Editing a minibinder against single-stranded DNA-binding protein

The target, a single-stranded DNA-binding protein: MNTACLIGLVACLPRPVGADGEVGLLLITQRDPAGDRIDRHRVILSPRHTPDLAEFSPGATVYVEGHLARHGERRRVSVIAHRAWSIAPAPPAPEETPATGTHASPREHRRAGHARRVAIGTARERLIWVRPTTVRPGSAAAATPSPKRPGWRPPSPSQ

The starting binder, a helical minibinder of 82 residues: GLSRIRRFLRSEAFRELLRHFIERNRDNLELIRRFISYIRELRHSASSGSSSPAEAFRALLAFFREVGFDPSDFLRRFLRQQ

Predicted starting complex, target first:
Amino acid sequence: MNTACLIGLVACLPRPVGADGEVGLLLITQRDPAGDRIDRHRVILSPRHTPDLAEFSPGATVYVEGHLARHGERRRVSVIAHRAWSIAPAPPAPEETPATGTHASPREHRRAGHARRVAIGTARERLIWVRPTTVRPGSAAAATPSPKRPGWRPPSPSQ
Amino acid sequence: GLSRIRRFLRSEAFRELLRHFIERNRDNLELIRRFISYIRELRHSASSGSSSPAEAFRALLAFFREVGFDPSDFLRRFLRQQ
């Protein structure tokens, strides 16, 4: 039996592949609940089963059912989709900096691996994978915003 | 209402519900296929208006009762975010 079933996140904007109107989709799946390991899967969507491609933007959760085969001139192993459905849209872009409502634990804890959308609104919009990290109390990784005012200069170092 | 169902389908609570159901049942492809079909119908009804989204949502909840999945924590989380 040659059957593949995937549920994962769209990693990049879908793009045309080959000469026959086929569309390439790249999916991310997790091997483990903590997110230490991921796999990336090439999926080929047929023109006959062309879904609404707007639903397949980076960060959307999709279901794919198909079979494994080598595809294209490079003969890359791909899932040839028989069915592909978007089951959740990409999350909205995060709002910048609400300082309130944090569930900050005062204790050391582990933050699970997760996807982050980058280059939103451009042709290079994609997900990157952020590995699990240990979060320690008092380690504020707040990026200090650069002053936007003209004429501000960093102080000269004095040693 | 229709607007509440649409907001739920875009919510973090819904994405967590999807993940939890799928992880819990990953070894049961038939159950996963049924779940995906209910989700597809609900999304279709919410966007197209060709059938009642409330009926599709009740069908999903009935499916959860049939298979012993309790969505309550996810639904409460969504309602608190309103």

The site lies on the target's strands and neighbouring loops. The binder's second helix meets target I7, I87, A88 and P91, while its third reaches target C5, Y63, W85 and I87, with salt bridges to E55 and E65. Every structure and binding outcome here comes from prediction, and none from experiment. Each variant is made from the best design so far and replaces it only if predicted to bind better.

Do F14M and I39V leave predicted binding unchanged, given that binder F14 rests on target A88 and binder I39 on target I87? No, predicted binding goes down, and the variant has no reliable placement. Losing an aromatic ring and shortening a branched side chain may both loosen the fit against this nonpolar patch.

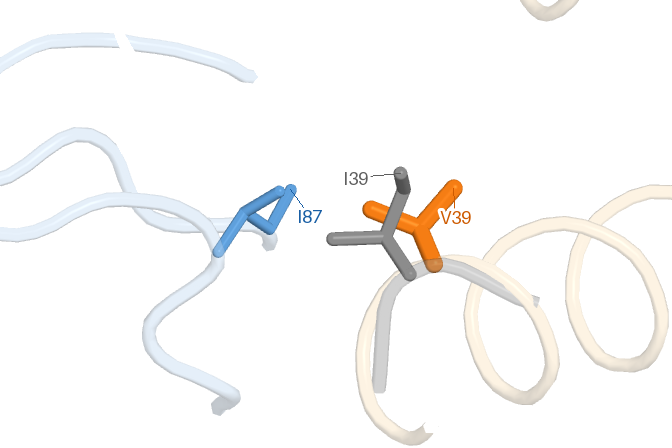
Binder edit I39V beside target I87, with the old side chain gray, the new one orange and target residues blue. Here and below, any dashes link polar atoms that lie close in one sampled model; some don't hold up in repeat predictions, and the text doesn't count them.

Binder R15 lies against target P91, and binder R40 against target W85. Are R15I and R40W likely to make the binder stickier? No, it is likely far less sticky, and its position becomes uncertain. Arginine's long, flexible stem can lie along a ring, which stiffer isoleucine and bulky tryptophan may struggle to copy.

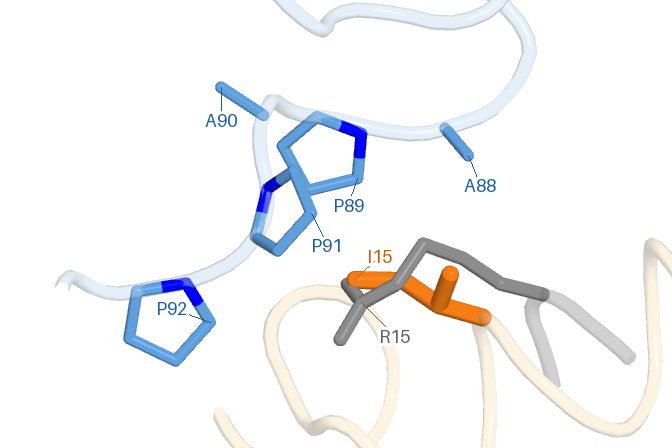
Binder edit R15I beside target residues A88 through P92.

Could you tell me whether L18M and H20D improve affinity, when binder L18 touches target I87 and binder H20 has no lasting contact? No, predicted affinity drops, with no dependable pose. Flexible methionine may fit less snugly than leucine, though the two edits cannot be judged separately here.

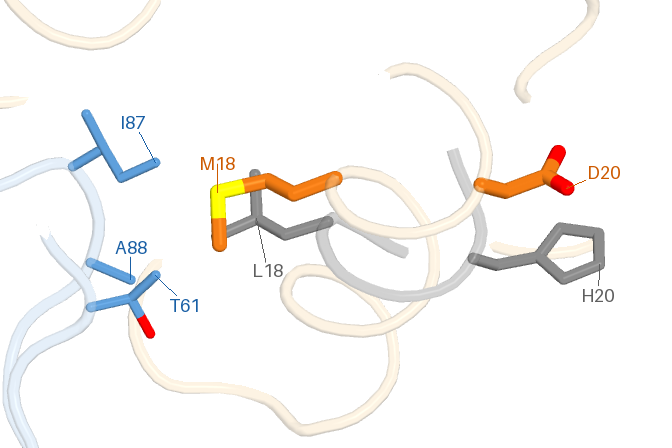
Binder edits L18M and H20D with target T61, I87 and A88.

Binder R15 meets target P91, and binder I22 meets target I7. How do R15Q and I22G affect affinity? Predicted affinity decreases, and no clear pose emerges. Glutamine has less reach than arginine, while glycine removes a side chain altogether and tends to destabilize helices. Either could contribute.

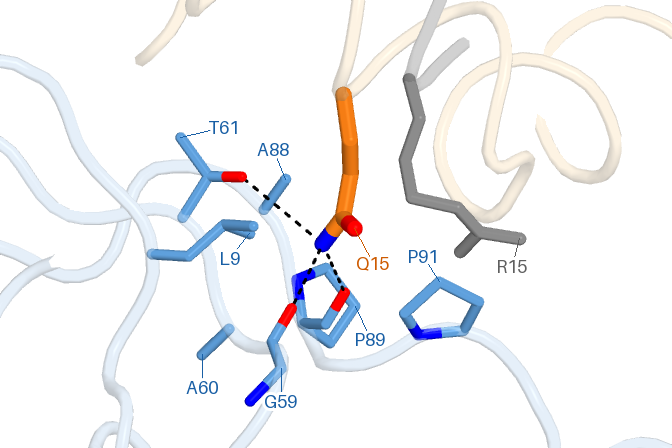
Binder edit R15Q with nearby target residues including T61, A88, P89 and P91.

Do R15W and R40L, replacing the arginines against target P91 and W85, leave predicted binding unchanged? No, predicted binding goes down. The binder shifts, bringing W15 against target I7, G8 and T61, while L40 stays on target W85. Binder L18 gains target I7 and binder I32 gains target Y63, but binder I39 loses target I87. The new nonpolar contacts apparently fail to repay what is given up.

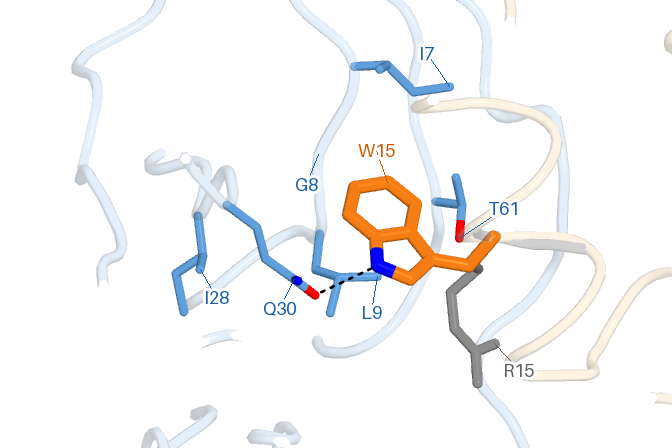
Binder edit R15W near target I7, G8 and T61, with the old binder laid onto the new pose.

Binder L18 sits on target I87, and binder R33 forms a salt bridge with target E65. Are L18I and R33M likely to make the binder stickier? No, it is likely much less sticky, with no trustworthy placement. Neutral methionine cannot keep the salt bridge, and isoleucine branches closer to the backbone than leucine, which may disturb the fit.

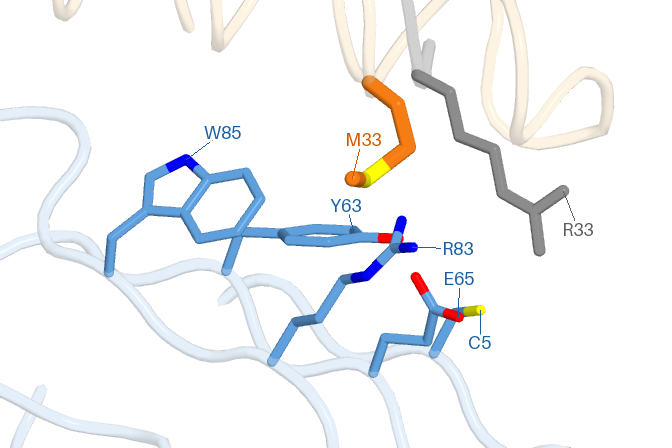
Binder edit R33M with target E65 and neighbours including Y63 and W85.

Would you say R10K and I36L improve affinity? Binder R10, in the first helix, only grazes target P89, whereas binder I36 nestles among target Y63, W85 and I87. No, predicted affinity drops sharply, and the pose is unresolved. I36L is the likelier cause, since it reshapes a central side chain, but it is not tested alone.

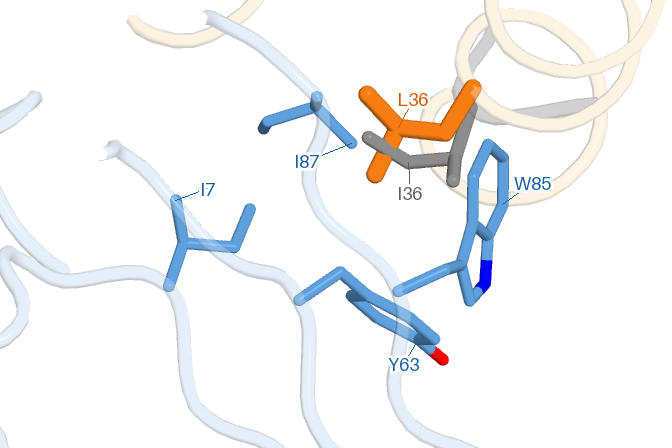
Binder edit I36L with target I7, Y63, W85 and I87.

What do F14W and I36L do to affinity, with binder F14 on target A88 and binder I36 against target Y63, W85 and I87? Predicted affinity decreases greatly, and the binder finds no convincing position. Tryptophan may be too bulky beside target A88, adding to any mismatch from leucine.

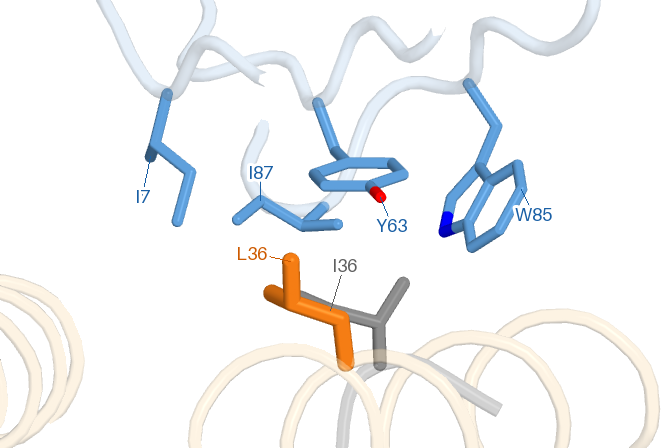
Binder edit I36L among target I7, Y63, W85 and I87.

Binder F14 covers target A88, while binder H20 makes no regular contact. Do F14A and H20D leave predicted binding unchanged? No, predicted binding goes far down, without a reliable pose. Alanine removes the whole ring and plausibly leaves a gap. Methionine, tryptophan and alanine have each accompanied a loss at position 14, always alongside another edit.

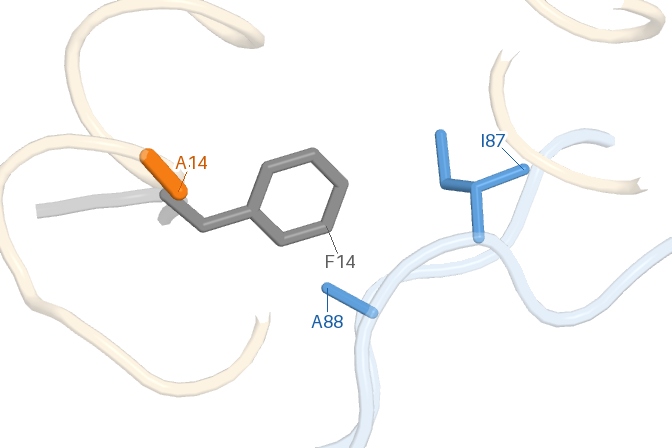
Binder edit F14A beside target I87 and A88.

Are L18M and I36L likely to make the binder stickier, when binder L18 and I36 both touch target I87, and I36 also meets target Y63 and W85? No, it is likely far less sticky, and its placement is unclear. Both edits preserve nonpolar character, suggesting that shape matters here as well as greasiness.

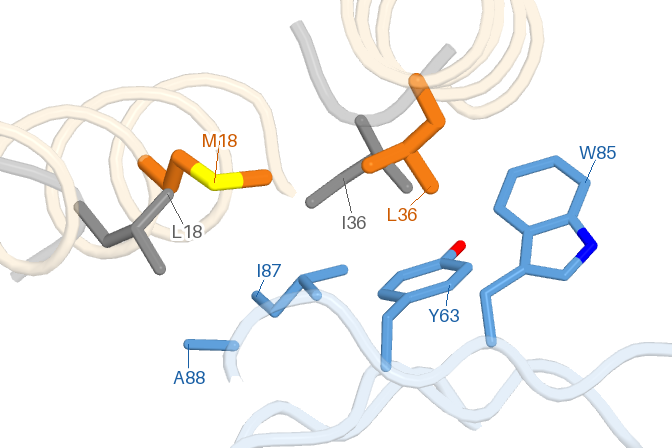
Binder edits I36L and L18M with target Y63, W85, I87 and A88.

Binder L9 just brushes target P89, and binder I36 sits against target Y63, W85 and I87. Can you say whether L9Y and I36L improve affinity? No, predicted affinity drops steeply, with no settled pose. I36L has now accompanied large losses with four different partners, which points toward a need for isoleucine's branching.

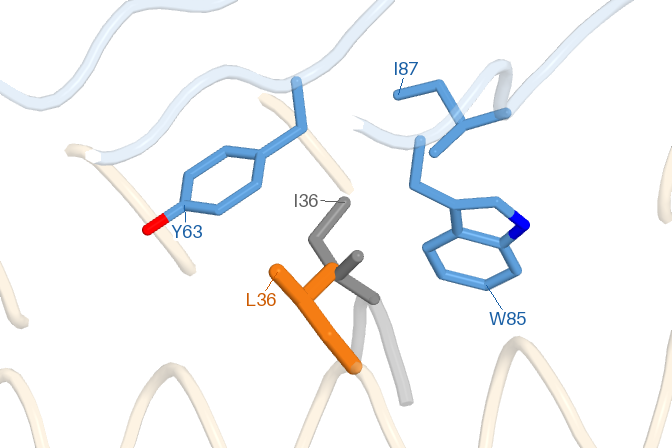
Binder edit I36L facing target Y63, W85 and I87.

Binder I22 leans on target I7, which binder I32 only skims. What is the effect of I22A and I32K on affinity? Predicted affinity increases greatly, and this becomes the best design so far. In a shifted pose, A22 still touches target I7, while K32 lies along target C5 and I7 and hydrogen-bonds to the backbone of C5. Binder L18 gains target T61, and binder E23 gains target Q30 and R31.

Lysine offers a nonpolar stem with a polar tip, and alanine may let the second helix settle closer while, unlike glycine, keeping it stable. The two edits are carried forward together, and their shares of the gain are unknown.

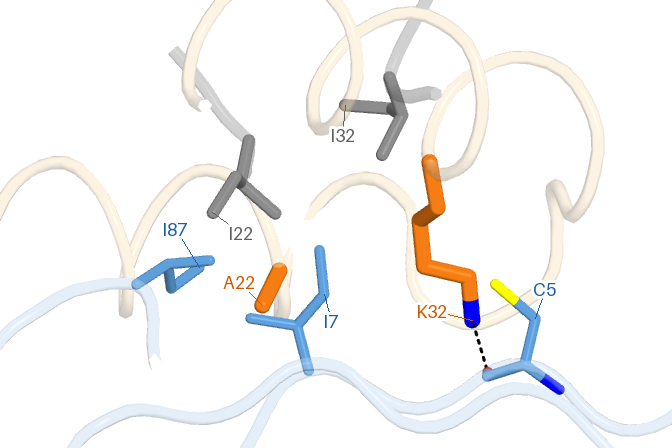
Binder edits I32K and I22A with target C5, I7 and I87.

In this design, binder R15 touches target P91, and binder loop residue R26 rests on target R31 and hydrogen-bonds to its backbone. Do R15P and R26A leave predicted binding unchanged? No, predicted binding goes down. P15 meets target A88 instead, A26 has no lasting contact, and binder I39 loses target I87. The missing hydrogen bond and proline's strain on a helix are both plausible costs.

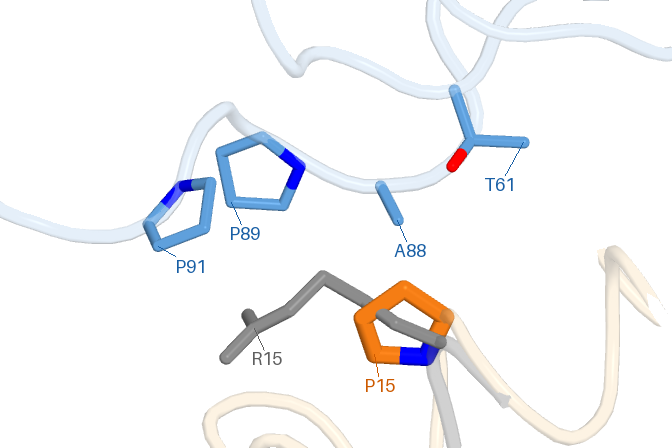
Binder edit R15P with target T61, A88, P89 and P91.

Are R15P and E23Y likely to make the binder stickier, with binder R15 on target P91 and binder E23 along the target's Q30 to P33 stretch? No, it is likely much less sticky. P15 makes only glancing contact with target T61 and A88. Y23 keeps target R31, D32 and P33 but loses Q30, and binder R26 loses its hold on target R31. Tyrosine may crowd this loop, though proline could share the blame.

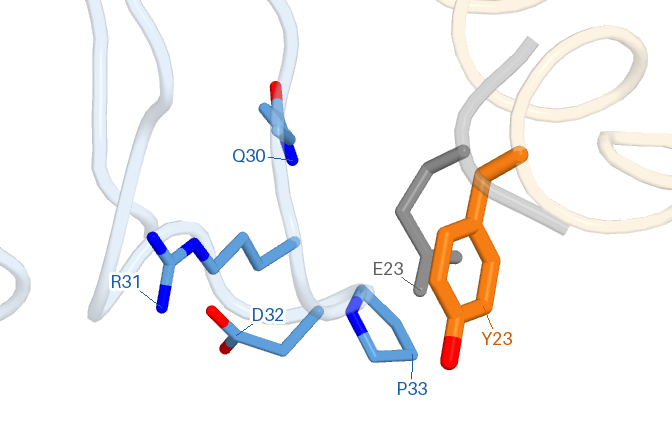
Binder edit E23Y with target Q30, R31, D32 and P33.

Binder R15 lies on target P91, while binder K32 touches target C5 and I7 and bonds to the C5 backbone. Could you tell me whether R15V and K32R improve affinity? No, predicted affinity drops heavily, and no firm pose remains. Arginine keeps the charge at 32, but its broad tip may not fit where lysine's does, and valine lacks arginine's reach at 15.

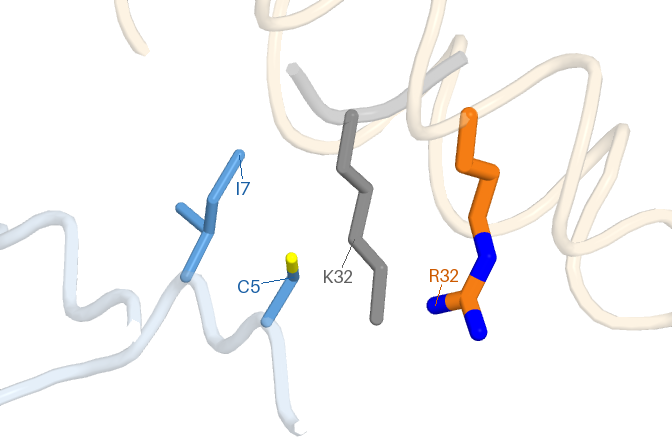
Binder edit K32R beside target C5 and I7.

How do E23Q and F35Y affect affinity, given that binder E23 runs along target Q30 to P33 and binder F35 presses against target I7? Predicted affinity decreases greatly, leaving the placement in doubt. Tyrosine's hydroxyl may be unwelcome beside nonpolar target I7, but the contacts do not establish why such modest edits cost so much.

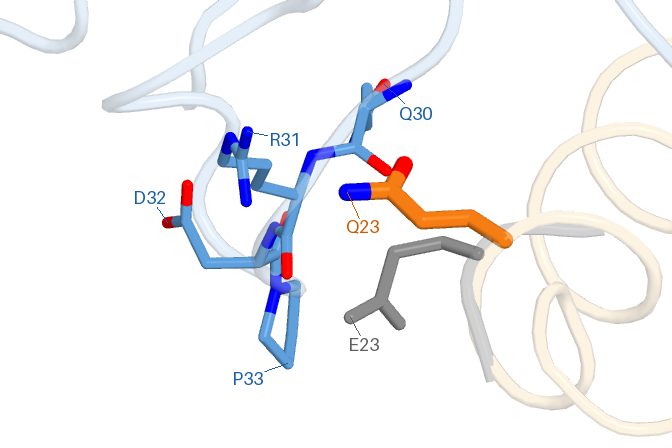
Binder edit E23Q near target Q30 to P33, with the variant laid onto the earlier design's pose.

Binder I36 now contacts target I7, Y63, W85 and I87, and binder I39 touches target I87. Do I36Y and I39D leave predicted binding unchanged? No, predicted binding goes far down, with no credible pose. Tyrosine probably overfills the space, while aspartate brings a charge to a nonpolar surface.

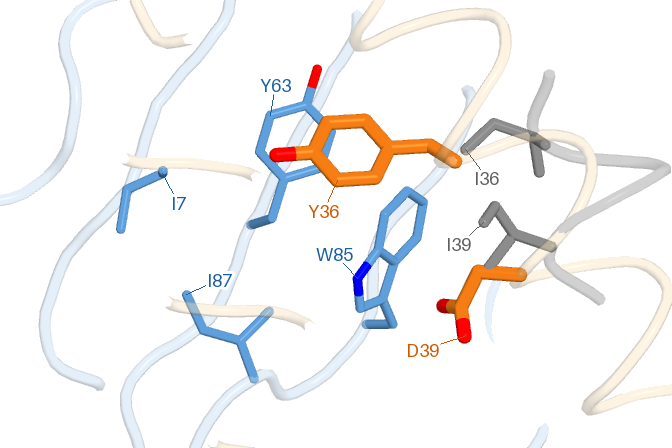
Binder edits I36Y and I39D with target I7, Y63, W85 and I87.

Binder H20 has no persistent contact, and binder E23 lies along target Q30 to P33. Are H20D and E23A likely to make the binder stickier? Yes, it is likely stickier, and both edits are kept. D20 grazes target P33, while A23 touches target Q30, D32 and P33. Binder R15 gains a hydrogen bond to the backbone of target P89, and binder R24 reaches target P33.

Alanine may ease the approach to the loop and remove repulsion from target D32. Glutamine also removed that charge, but is larger and came with F35Y. H20D earlier appeared in two losing variants, so its own contribution remains unclear.

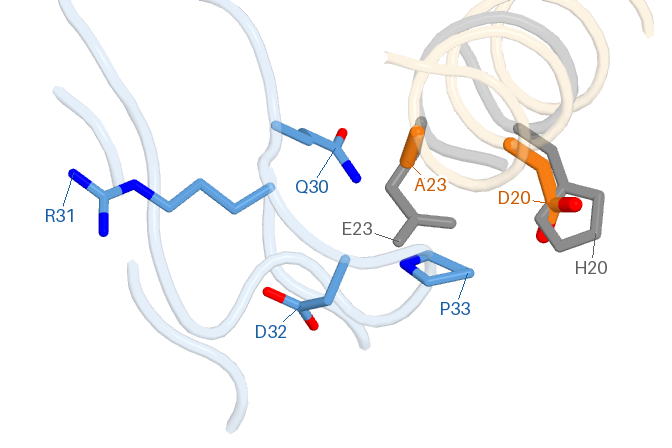
Binder edits E23A and H20D with target Q30, R31, D32 and P33.

The best design overall carries H20D, I22A, E23A and I32K. It is predicted to bind far better than the start, with a confidently modelled interface: GLSRIRRFLRSEAFRELLRDFAARNRDNLELKRRFISYIRELRHSASSGSSSPAEAFRALLAFFREVGFDPSDFLRRFLRQQ

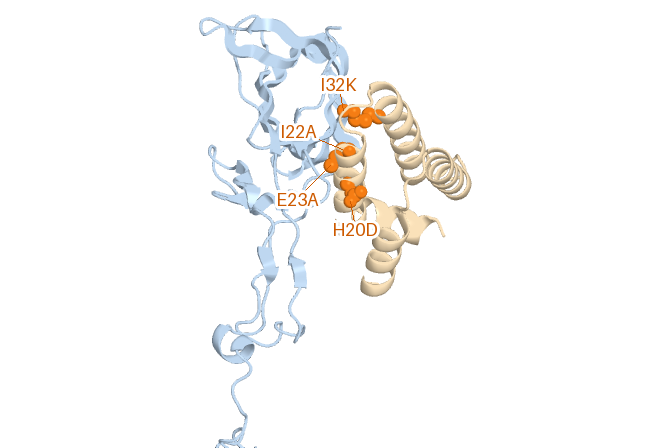
The whole final complex, with the target pale blue, the binder pale orange and side chains that differ from the start as orange spheres.

What does this target want from a binder? The predictions favor a closely fitted nonpolar centre: binder I36 among target I7, Y63, W85 and I87, binder L18 on target T61 and I87, binder F14 on target A88 and binder F35 on target I7. They favor small alanines at binder positions 22 and 23, facing target I7 and the Q30 to P33 stretch.

Around that centre, they favor long, positively charged side chains. Binder K32 bonds to the backbone of target C5, binder R15 to that of target P89, and binder R19 to target Q30. Binder R33 pairs with target E65, while binder R26 and R40 lie against target R31 and W85.

The predictions argue against replacing binder R15, putting glycine or proline in the second helix, adding bulk at 23 or 36, or placing an acid at 39. Even mild swaps such as I36L and K32R look risky. Because every variant pairs two edits, these preferences are inferences, best supported where a position fares similarly with different partners.